# Reading a Binder Edit by Edit: Ribose 5-Phosphate Isomerase B

The target is ribose 5-phosphate isomerase B from a candidate-phyla bacterium, an enzyme that interconverts ribose 5-phosphate and ribulose 5-phosphate. The binder is an 83-residue helical minibinder.

Target: MKISIGSDHKGFILKEKIKKCFSADKIKFEDHGAFSEESVDYPDYVSLVADDVINKKCDFGILICESGIGMSIAANKHKGIFAAYVINEKTASSAKRHNNANVLVLGSAIVNHDNVCEIVETFAKEKFEGGRHKRRIRKIYGSQENN

Starting binder: SSRRAKEERLREGLKSANARLREAKRIKNPRRKYKAALQAAGVLPLEINGEDARELLKKHGFSEELVEKVVARYERYRRKIAQ

Modelled complex:
């Protein structure tokens, strides 16, 4: 399993904690930064994570900022990205099972850092249920394909 | 094996950090140089302690003042991640 991951400087610590959670696993991270808590110019990690997911280079993406709200909006501007703003294990499960989310969005000031590993693990393990949810997803996709 | 995969991650992380430190050394503006060196430290494997990070930065030729600022921040974030 390969995960694309990116954060701003406010999400740096949480991003590194997530990578540590799975350092002993067969999980590889494509990490687009940031690489410090200092505010610096960095690549557009939202576009880089989106490209990794859309092009099937990674199985899913993780995007982190302070609140998570702006990141959710920015990620969902990318055609083919279903970014889910997640605050706990329950919302992580629903994002995958019901919405087929392919990007996990976290607010570093919002989520409980002590259980973020479980949040990510739940999102990674859950499967899209299909059925009525698949019909709903097709409606969103048709809307995104307008010229 | 698991051990071999772990050693490769460590080697790659050090290689990436060294490349970033070489780029940071070429920056003339002191504030931008510090920020770039700090970014390079942020890609170091967590197995690299503050003393080893200090020695690495000295080998690249950074000033003592910059080295101590970067190492202090590196040790702080290592502690935060370990929690």
């Amino acid at each position: 399993m390969k995960i694309s991951i990116g954060s701003d400087h406010k999400g740096f610590i949480l991003k590194e904690k997530i990578k540590k959670c799975f350092s002993a696993d067969k999980i590889k991270f494509e990490d687009h930064g940031a690489f410090s808590e200092e505010s610096v110019d960095y690549p557009d990690y939202v576009s880089l994570v989106a490209d990794d997911v859309i092009n099937k280079k990674c199985d899913f993406g993780i995007l982190i900022c302070e609140s998570g709200i702006g990141m959710s909006i920015a990620a969902n501007k990318h055609k083919g990205i279903f970014a889910a703003y997640v605050i706990n294990e329950k919302t992580a499960s629903s994002a995958k099972r019901h919405n087929n989310a392919n990007v996990l969005v976290l607010g570093s000031a919002i989520v409980n850092h002590d259980n973020v590993c479980e949040i990510v693990e739940t999102f990674a393990k859950e499967k899209f249920e299909g059925g009525r949810h698949k019909r709903r997803i097709r409606k969103i996709y048709g809307s995104q394909e307008n010229n | 094996s698991s051990r071999r995969a772990k050693e490769e991650r460590l080697r790659e992380g050090l290689k990436s950090a060294n490349a970033r430190l070489r780029e940071a050394k070429r920056i003339k503006n002191p504030r931008r140089k510090y920020k770039a060196a700090l970014q390079a430290a942020g890609v170091l494997p967590l197995e690299i302690n503050g003393e080893d990070a200090r020695e690495l930065l000295k080998k690249h030729g950074f000033s003592e003042e910059l080295v101590e600022k970067v190492v202090a921040r590196y040790e702080r974030y290592r502690r935060k991640i370990a929690q």

The target's site combines helix and loop. Its helices supply F12, I13, E16, K17, K19 and K20; its loops supply S23, A34, F35, S36, E37 and E38. Greasy, acidic and basic side chains therefore sit close together.

Every structure and every outcome below comes from computation, not from an experiment. The template is the best design so far, beginning with the starting binder, and each variant is compared with it. The starting binder has no reliably predicted placement on the target.

## 1. K35->A with K58->R

Problem: Say we engineered K35->A, in helix 2 of the binder, and K58->R, in helix 3, into the template. Gain, loss, or no real change in binding?

Solution: Loss, by prediction. The first edit trims a long, positive side chain to a methyl group; the second keeps the positive charge. Neither the template nor the variant is placed reliably, so no contacts explain the result, and the two edits cannot be separated. The template stays as it is.

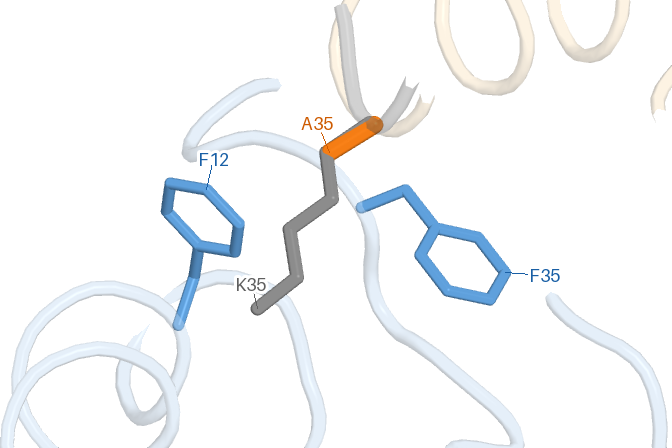
K35->A in close-up, old side chain gray, new one orange and the target's F12 and F35 blue, with the old binder laid onto the new pose. Dashes in these pictures mark polar contacts in a single prediction; only those that persist from model to model count as bonds in the text.

## 2. Q39->L

Problem: If Q39->L were made, in the middle of helix 2, would binding to the target suffer?

Solution: Yes, binding is predicted to suffer. Leucine is about as large as glutamine but lacks its polar amide. Perhaps this position prefers a polar group, though that is only an inference: neither design has a dependable pose to show what residue 39 touches. The template keeps Q39.

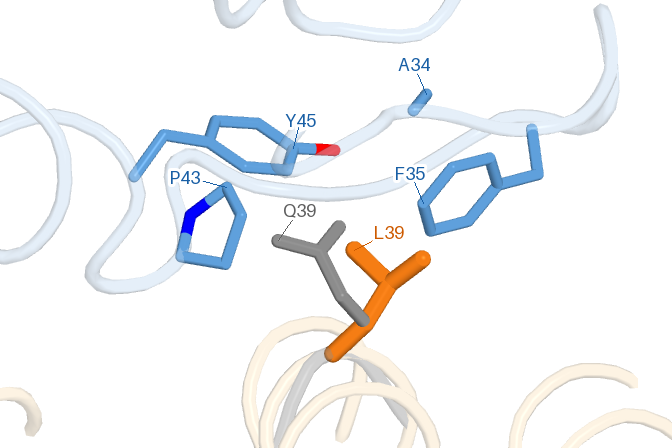
Q39->L with the target's A34, F35, P43 and Y45, the old binder laid onto the new pose.

## 3. Q39->E

Problem: Would Q39->E, at the same helix 2 position, make the binder better?

Solution: Probably, yes; the variant is predicted to bind better. Glutamate is nearly the same size as glutamine but carries a negative charge. Q39 had no trustworthy placement, whereas E39 is modelled packing against the target's F35. The charge is the main difference, so it probably matters, although this one contact doesn't show how. E39 is carried forward in the new template.

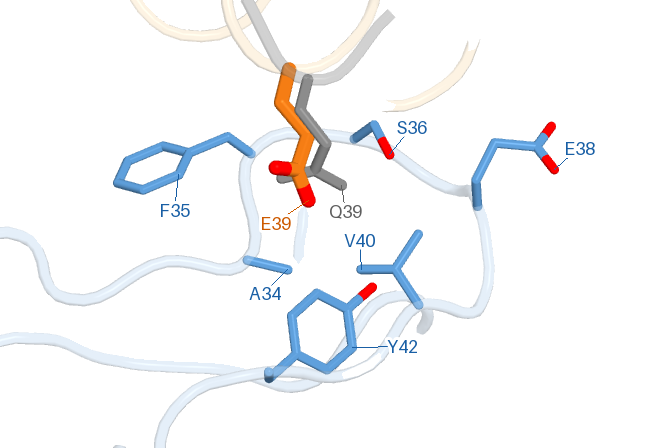
Q39->E beside the target's A34, F35, S36, E38, V40 and Y42.

## 4. P45->V

Problem: Does P45->V, near the end of helix 2, make this binder a better binder?

Solution: No, a much worse one, by prediction. In the template P45 makes no steady contact with the target, so no direct contact is given up. The variant has no reliable pose, and nothing in the contacts accounts for so large a loss. P45 stays in the template.

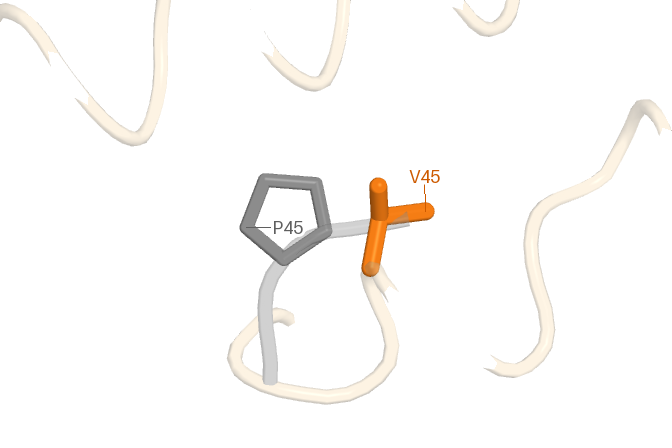
P45->V laid onto the earlier design's pose, with no target residue close enough to be drawn.

## 5. R9->S with K35->I

Problem: Is the variant with R9->S, in helix 1, and K35->I, in helix 2, predicted to bind the target more strongly?

Solution: No, it appears to bind far more weakly. In the template, R9 hydrogen-bonds to the backbone of the target's S23. K35 hydrogen-bonds to the backbone of the target's S39 and packs on its V40. The variant has no dependable pose. Both edits remove a positive charge and a long polar reach, which may be the cause, but the pair doesn't show which loss matters more. The template retains R9 and K35.

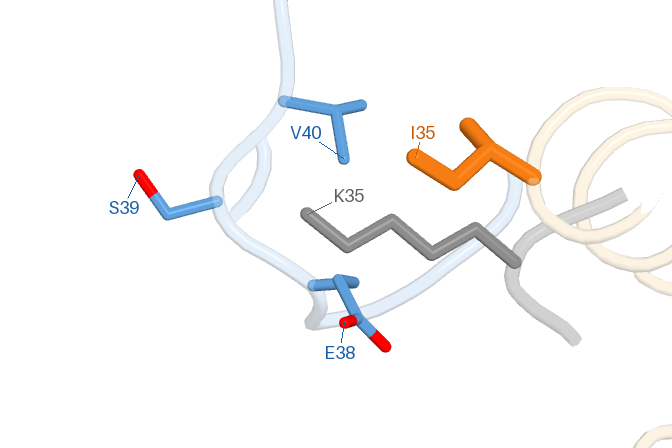
K35->I near the target's E38, S39 and V40.

## 6. S16->E with P45->V

Problem: Say we engineered S16->E, in helix 1, together with P45->V, in helix 2, into the template. Gain, loss, or no real change in binding?

Solution: Gain, and a large one, by prediction. Neither S16 nor P45 had a steady target contact. Now V45 packs on the target's E16, while the binder's E16 only grazes the target's F35. Elsewhere, K35 packs on the target's E38, and E39 hydrogen-bonds to the backbone of F35 and to S36.

P45->V was predicted to do badly without S16->E, so the valine's value seems to depend on its setting. S16->E has not been tried alone, so the credit belongs to the pair. Both edits join E39 in the new template.

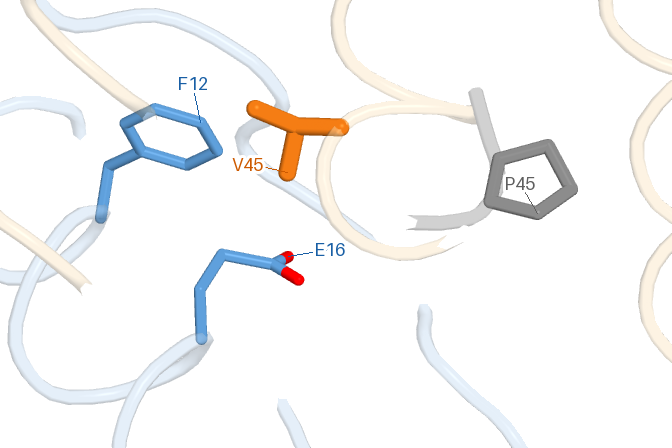
P45->V with the target's F12 and E16, the old binder laid onto the new pose.

## 7. Y77->R

Problem: If Y77->R were made, in helix 4, would binding to the target suffer?

Solution: Yes, binding is predicted to suffer badly. Y77 packs on the target's F12, I13, S36 and E37, and hydrogen-bonds to the backbone of E37. The arginine variant has no reliable pose. Arginine is long and can form hydrogen bonds, but it lacks tyrosine's aromatic ring; losing that flat, greasy surface beside F12 and I13 is the likely problem. The template holds on to Y77.

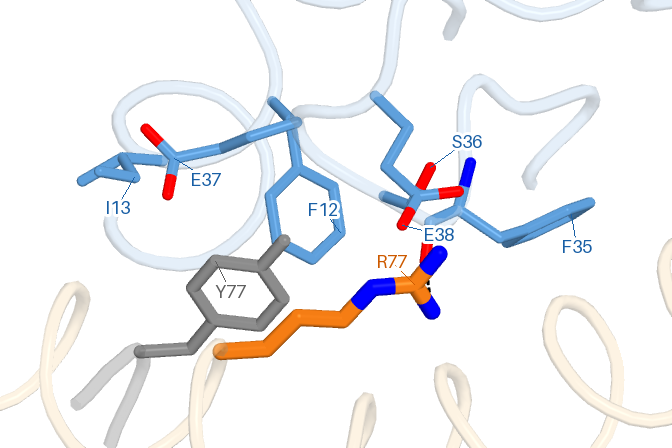
Y77->R among the target's F12, I13, F35, S36, E37 and E38.

## 8. K35->G with E39->L

Problem: Would K35->G and E39->L, one helical turn apart in helix 2, make the binder better?

Solution: Probably not; it looks much worse in the predictions. K35 packs on the target's E38, while E39 packs on F35 and hydrogen-bonds to its backbone and to S36. The variant loses any dependable placement. Glycine has no side chain to reach the target, and leucine cannot form E39's side-chain hydrogen bonds. Either change could hurt, and the pair cannot divide the blame. The template is unchanged.

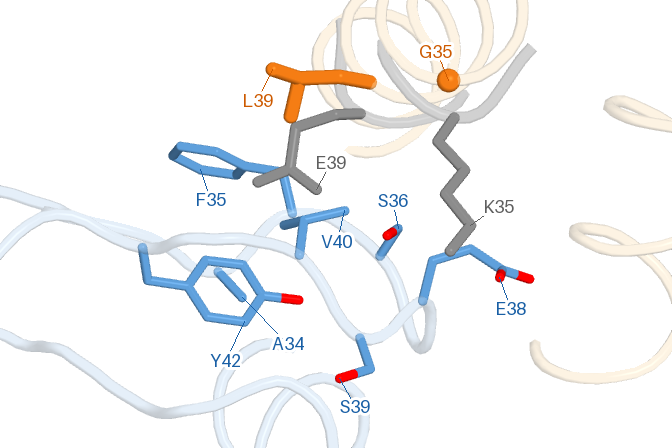
K35->G and E39->L laid onto the earlier pose, with the target's A34, F35, S36, E38, S39, V40 and Y42.

## 9. I81->Y

Problem: Does I81->Y, one turn beyond Y77 in helix 4, make this binder a better binder?

Solution: No, a far worse one, by prediction. I81 packs on the target's I13 and E16, and the tyrosine variant has no reliable pose. Tyrosine is much bulkier than isoleucine and adds a polar hydroxyl. The extra size probably doesn't fit where the compact, greasy side chain did. I81 remains in the template.

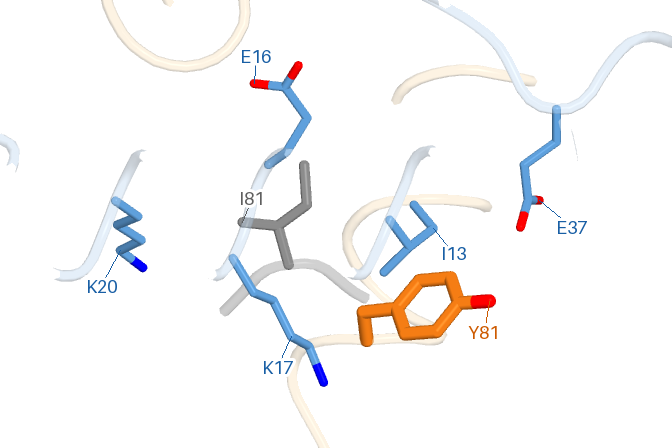
I81->Y laid onto the earlier pose, with the target's I13, E16, K17, K20 and E37.

## 10. Y34->N with E39->S

Problem: Is the variant with Y34->N and E39->S, both in helix 2, predicted to bind the target more strongly?

Solution: No, it appears to bind far more weakly. Y34 only brushes the target's E38, and N34 makes no steady contact. E39's packing on F35 and hydrogen bonds to F35's backbone and to S36 give way to slight touches from S39 on F35, S36 and Y42.

The whole pose shifts. R9 loses its hydrogen bond to the backbone of S23, L38 its packing on S36, and V45 its packing on E16. Y74 gains a hydrogen bond to the backbone of F35, but the binder's E47 now sits near the target's E16, like charge by like charge. Serine's short, neutral side chain is a plausible cause, though Y34->N may contribute. The template stands.

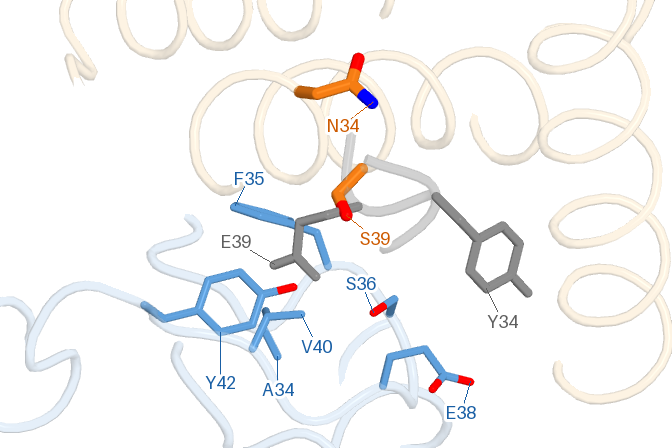
Y34->N and E39->S near the target's A34, F35, S36, E38, V40 and Y42.

## 11. R20->F with Q83->E

Problem: Say we engineered R20->F, in helix 1, and Q83->E, in the loop at the binder's tail, into the template. Gain, loss, or no real change in binding?

Solution: Loss, a large one, by prediction. R20 packs on the target's F35; Q83 makes only slight contact with K17. Neither new side chain has a dependable placement. Phenylalanine could in principle stack on F35, but it lacks arginine's positive charge, which may be what this spot uses. The paired edit leaves that uncertain. Both original residues stay in the template.

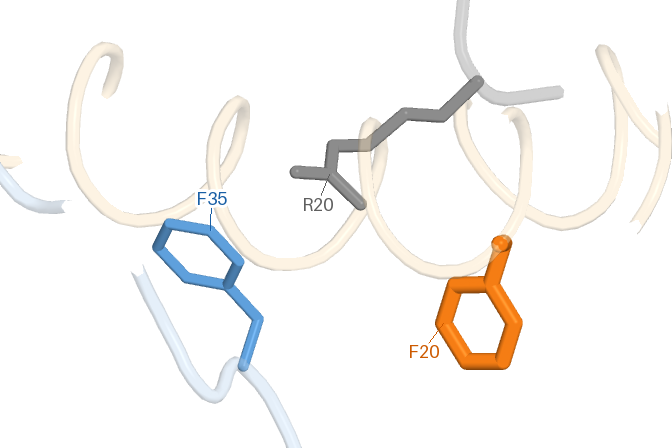
R20->F laid onto the earlier design's pose, with the target's F35.

## 12. K35->R with V43->L

Problem: If K35->R and V43->L were made, both in helix 2, would binding to the target suffer?

Solution: No, binding is predicted to hold steady. R35 still packs on the target's E38 and now forms a salt bridge with it; L43 packs on F35 just as V43 did. Each edit preserves the character of its side chain, positive in one case and greasy in the other, which probably explains the tolerance. The added salt bridge brings no predicted gain. The template keeps K35 and V43.

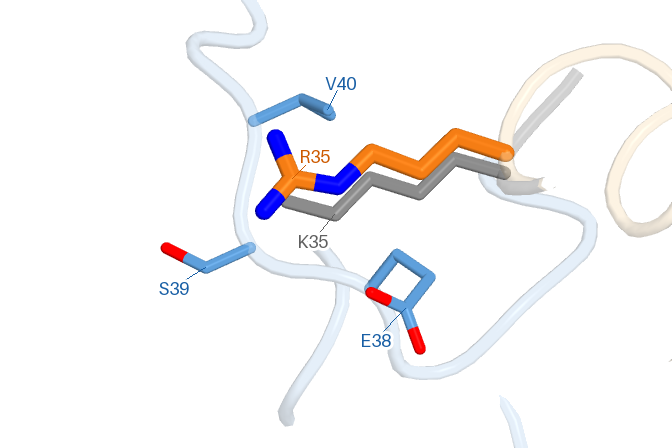
K35->R with the target's E38, S39 and V40.

## 13. E8->D

Problem: Would E8->D, in helix 1, make the binder better?

Solution: Probably not; it looks unchanged in the predictions. Neither E8 nor D8 makes a steady contact with the target. The edit shortens the side chain slightly and keeps its negative charge, so a position away from the interface would be expected to tolerate it. The template keeps E8.

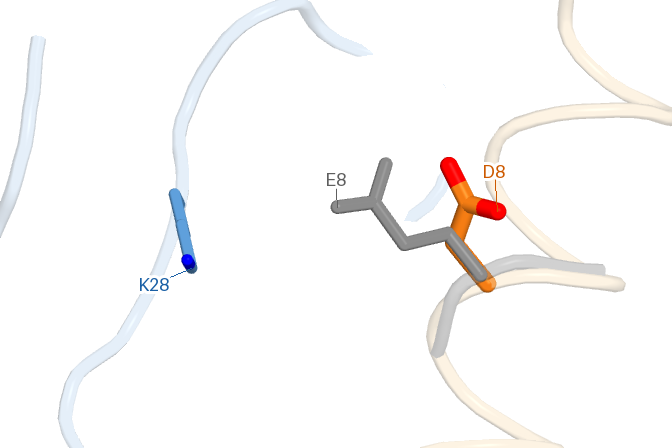
E8->D with the target's K28.

## 14. R20->Y

Problem: Does R20->Y, in helix 1, make this binder a better binder?

Solution: No, a far worse one, by prediction. R20's packing on the target's F35 disappears, the pose shifts, and Y20 merely grazes the target's Y85. Here the edit stands alone, so the predicted loss belongs to it. Tyrosine offers an aromatic ring and a hydroxyl but no positive charge, so an aromatic side chain is evidently not enough. R20 remains.

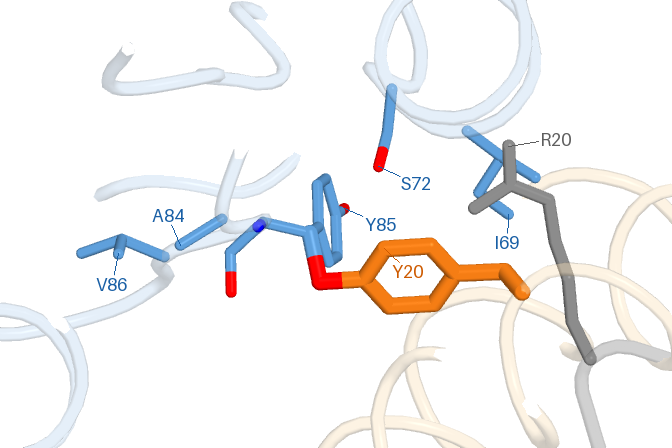
R20->Y near the target's I69, S72, A84, Y85 and V86, the old binder laid onto the new pose.

## 15. K35->A with E39->Q

Problem: Is the variant with K35->A and E39->Q, both in helix 2, predicted to bind the target more strongly?

Solution: No, it appears to bind far more weakly. K35's packing on the target's E38 is gone, as are E39's packing on F35 and its hydrogen bonds to F35's backbone and S36. Neither new residue makes steady contact, and the pose shifts. Both edits remove a charge, which may be why the arrangement fails, but their effects cannot be told apart. The template is kept.

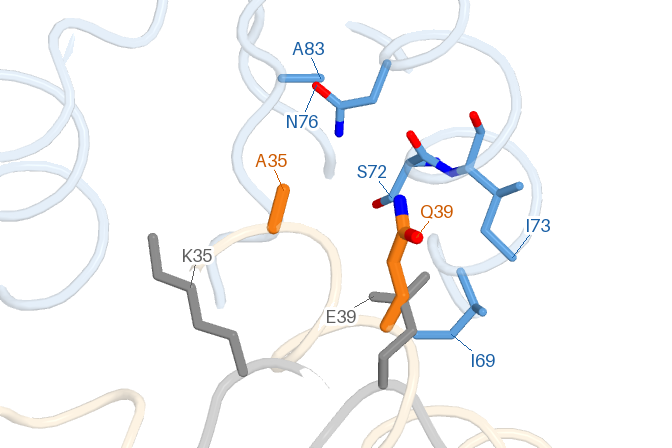
K35->A and E39->Q with the target's I69, S72, I73, N76 and A83, the old binder laid onto the new pose.

## 16. K35->R

Problem: Say we engineered K35->R alone, in helix 2, into the template. Gain, loss, or no real change in binding?

Solution: No real change, by prediction. R35 packs on the target's E38 as K35 does, and adds a salt bridge with E38 and a hydrogen bond to the backbone of S39. Arginine keeps the length and positive charge, which probably explains why it is tolerated. Why the extra contacts bring no gain is unclear. The template keeps its lysine.

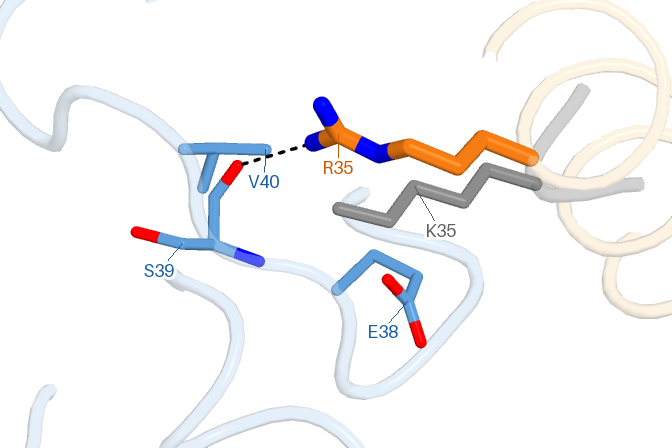
K35->R, edited alone, beside the target's E38, S39 and V40.

## 17. L38->W

Problem: If L38->W were made, in helix 2, would binding to the target suffer?

Solution: Yes, binding is predicted to suffer badly. L38 packs on the target's S36, while the tryptophan variant has no reliable pose. Both side chains are greasy, but tryptophan is far larger, so crowding is the likeliest explanation. L38 stays.

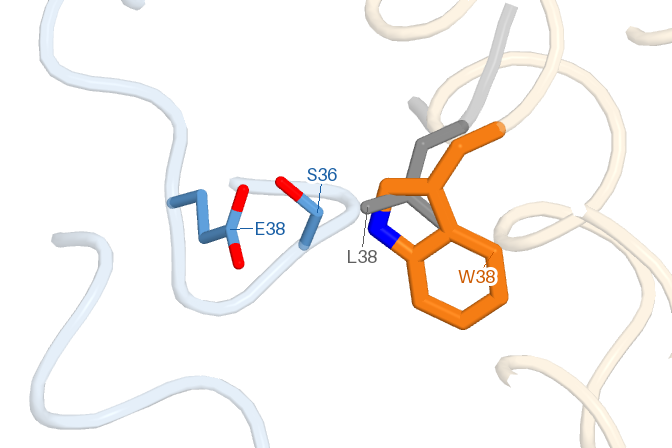
L38->W near the target's S36 and E38.

## 18. E39->L with A82->L

Problem: Would E39->L, in helix 2, and A82->L, in helix 4, make the binder better?

Solution: Probably not; it looks far worse in the predictions. E39 supplies packing on the target's F35 and hydrogen bonds to F35's backbone and S36, whereas A82 has only a glancing contact with K20. The variant has no dependable pose. Leucine at 39 can't replace those hydrogen bonds, a likely factor, although the bulkier residue at 82 may also contribute. The template is untouched.

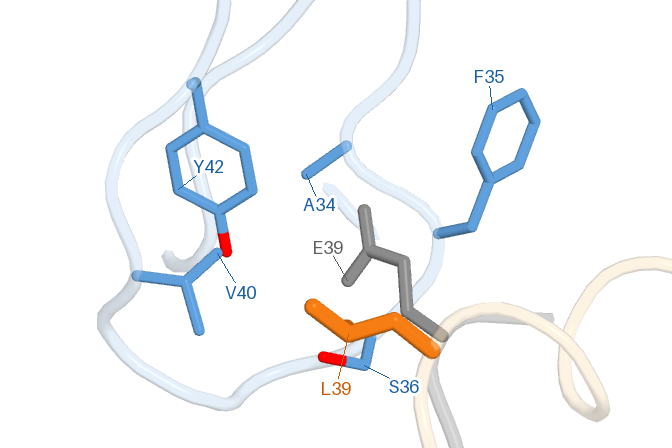
E39->L laid onto the earlier pose, with the target's A34, F35, S36, V40 and Y42.

## 19. R20->Q

Problem: Does R20->Q, in helix 1, make this binder a better binder?

Solution: No, a far worse one, by prediction. Q20 makes no steady contact, the pose shifts, and I81 also loses its packing on the target's I13. Glutamine is polar but shorter than arginine and uncharged, so polarity alone seems insufficient here. R20 stays in the template.

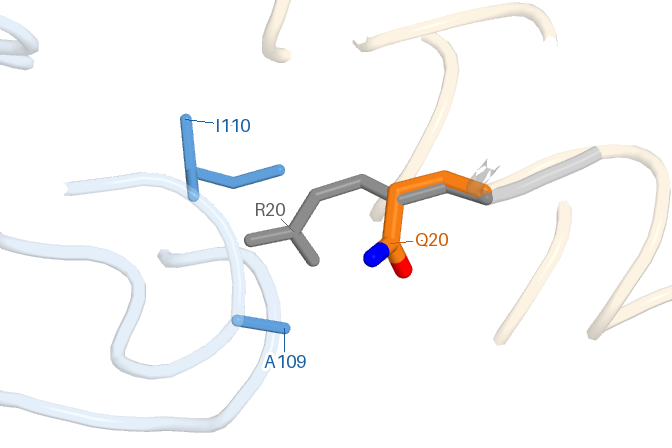
R20->Q with the target's A109 and I110, the old binder laid onto the new pose.

## What this target wants from a binder

The overall best is the variant with S16->E and P45->V, built on Q39->E. It is predicted to be far better than the starting binder, with a confidently modelled interface.

Final binder: SSRRAKEERLREGLKEANARLREAKRIKNPRRKYKAALEAAGVLVLEINGEDARELLKKHGFSEELVEKVVARYERYRRKIAQ

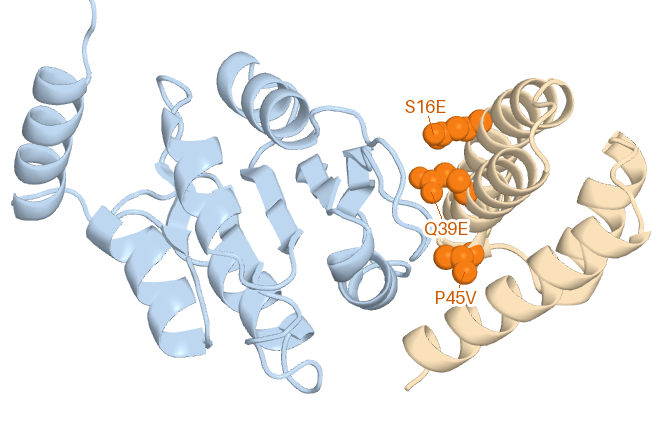
The whole final complex, target pale blue and binder pale orange, with the side chains that differ from the start as orange spheres.

The predictions favor charged side chains around the target's F35 loop. Position 20 wants arginine: phenylalanine, tyrosine and glutamine all fare far worse, though phenylalanine was tested only in a pair. Position 39 favors glutamate, which beat glutamine directly; leucine and serine also did poorly, mostly in pairs. Position 35 accepts lysine or arginine beside E38, while alanine, isoleucine and glycine appeared only in losing pairs.

Greasy contacts need the right size. Y77 should keep its aromatic ring against F12 and I13, I81 should stay compact, and L38 should not grow to tryptophan. Position 43 seems to accept valine or leucine against F35.

The predicted interface also includes R9 at S23, L46 on K19 and K20, R73 paired with E38, and K80 paired with E37. These basic partners suit the target's acidic loop, but only R9 was edited, and only in a pair.

Finally, V45 is favored alongside E16 in the binder, not without it. The predictions advise against stripping charge from positions 20 and 39, forcing bulk into positions 38 and 81, or judging an edit apart from its surroundings.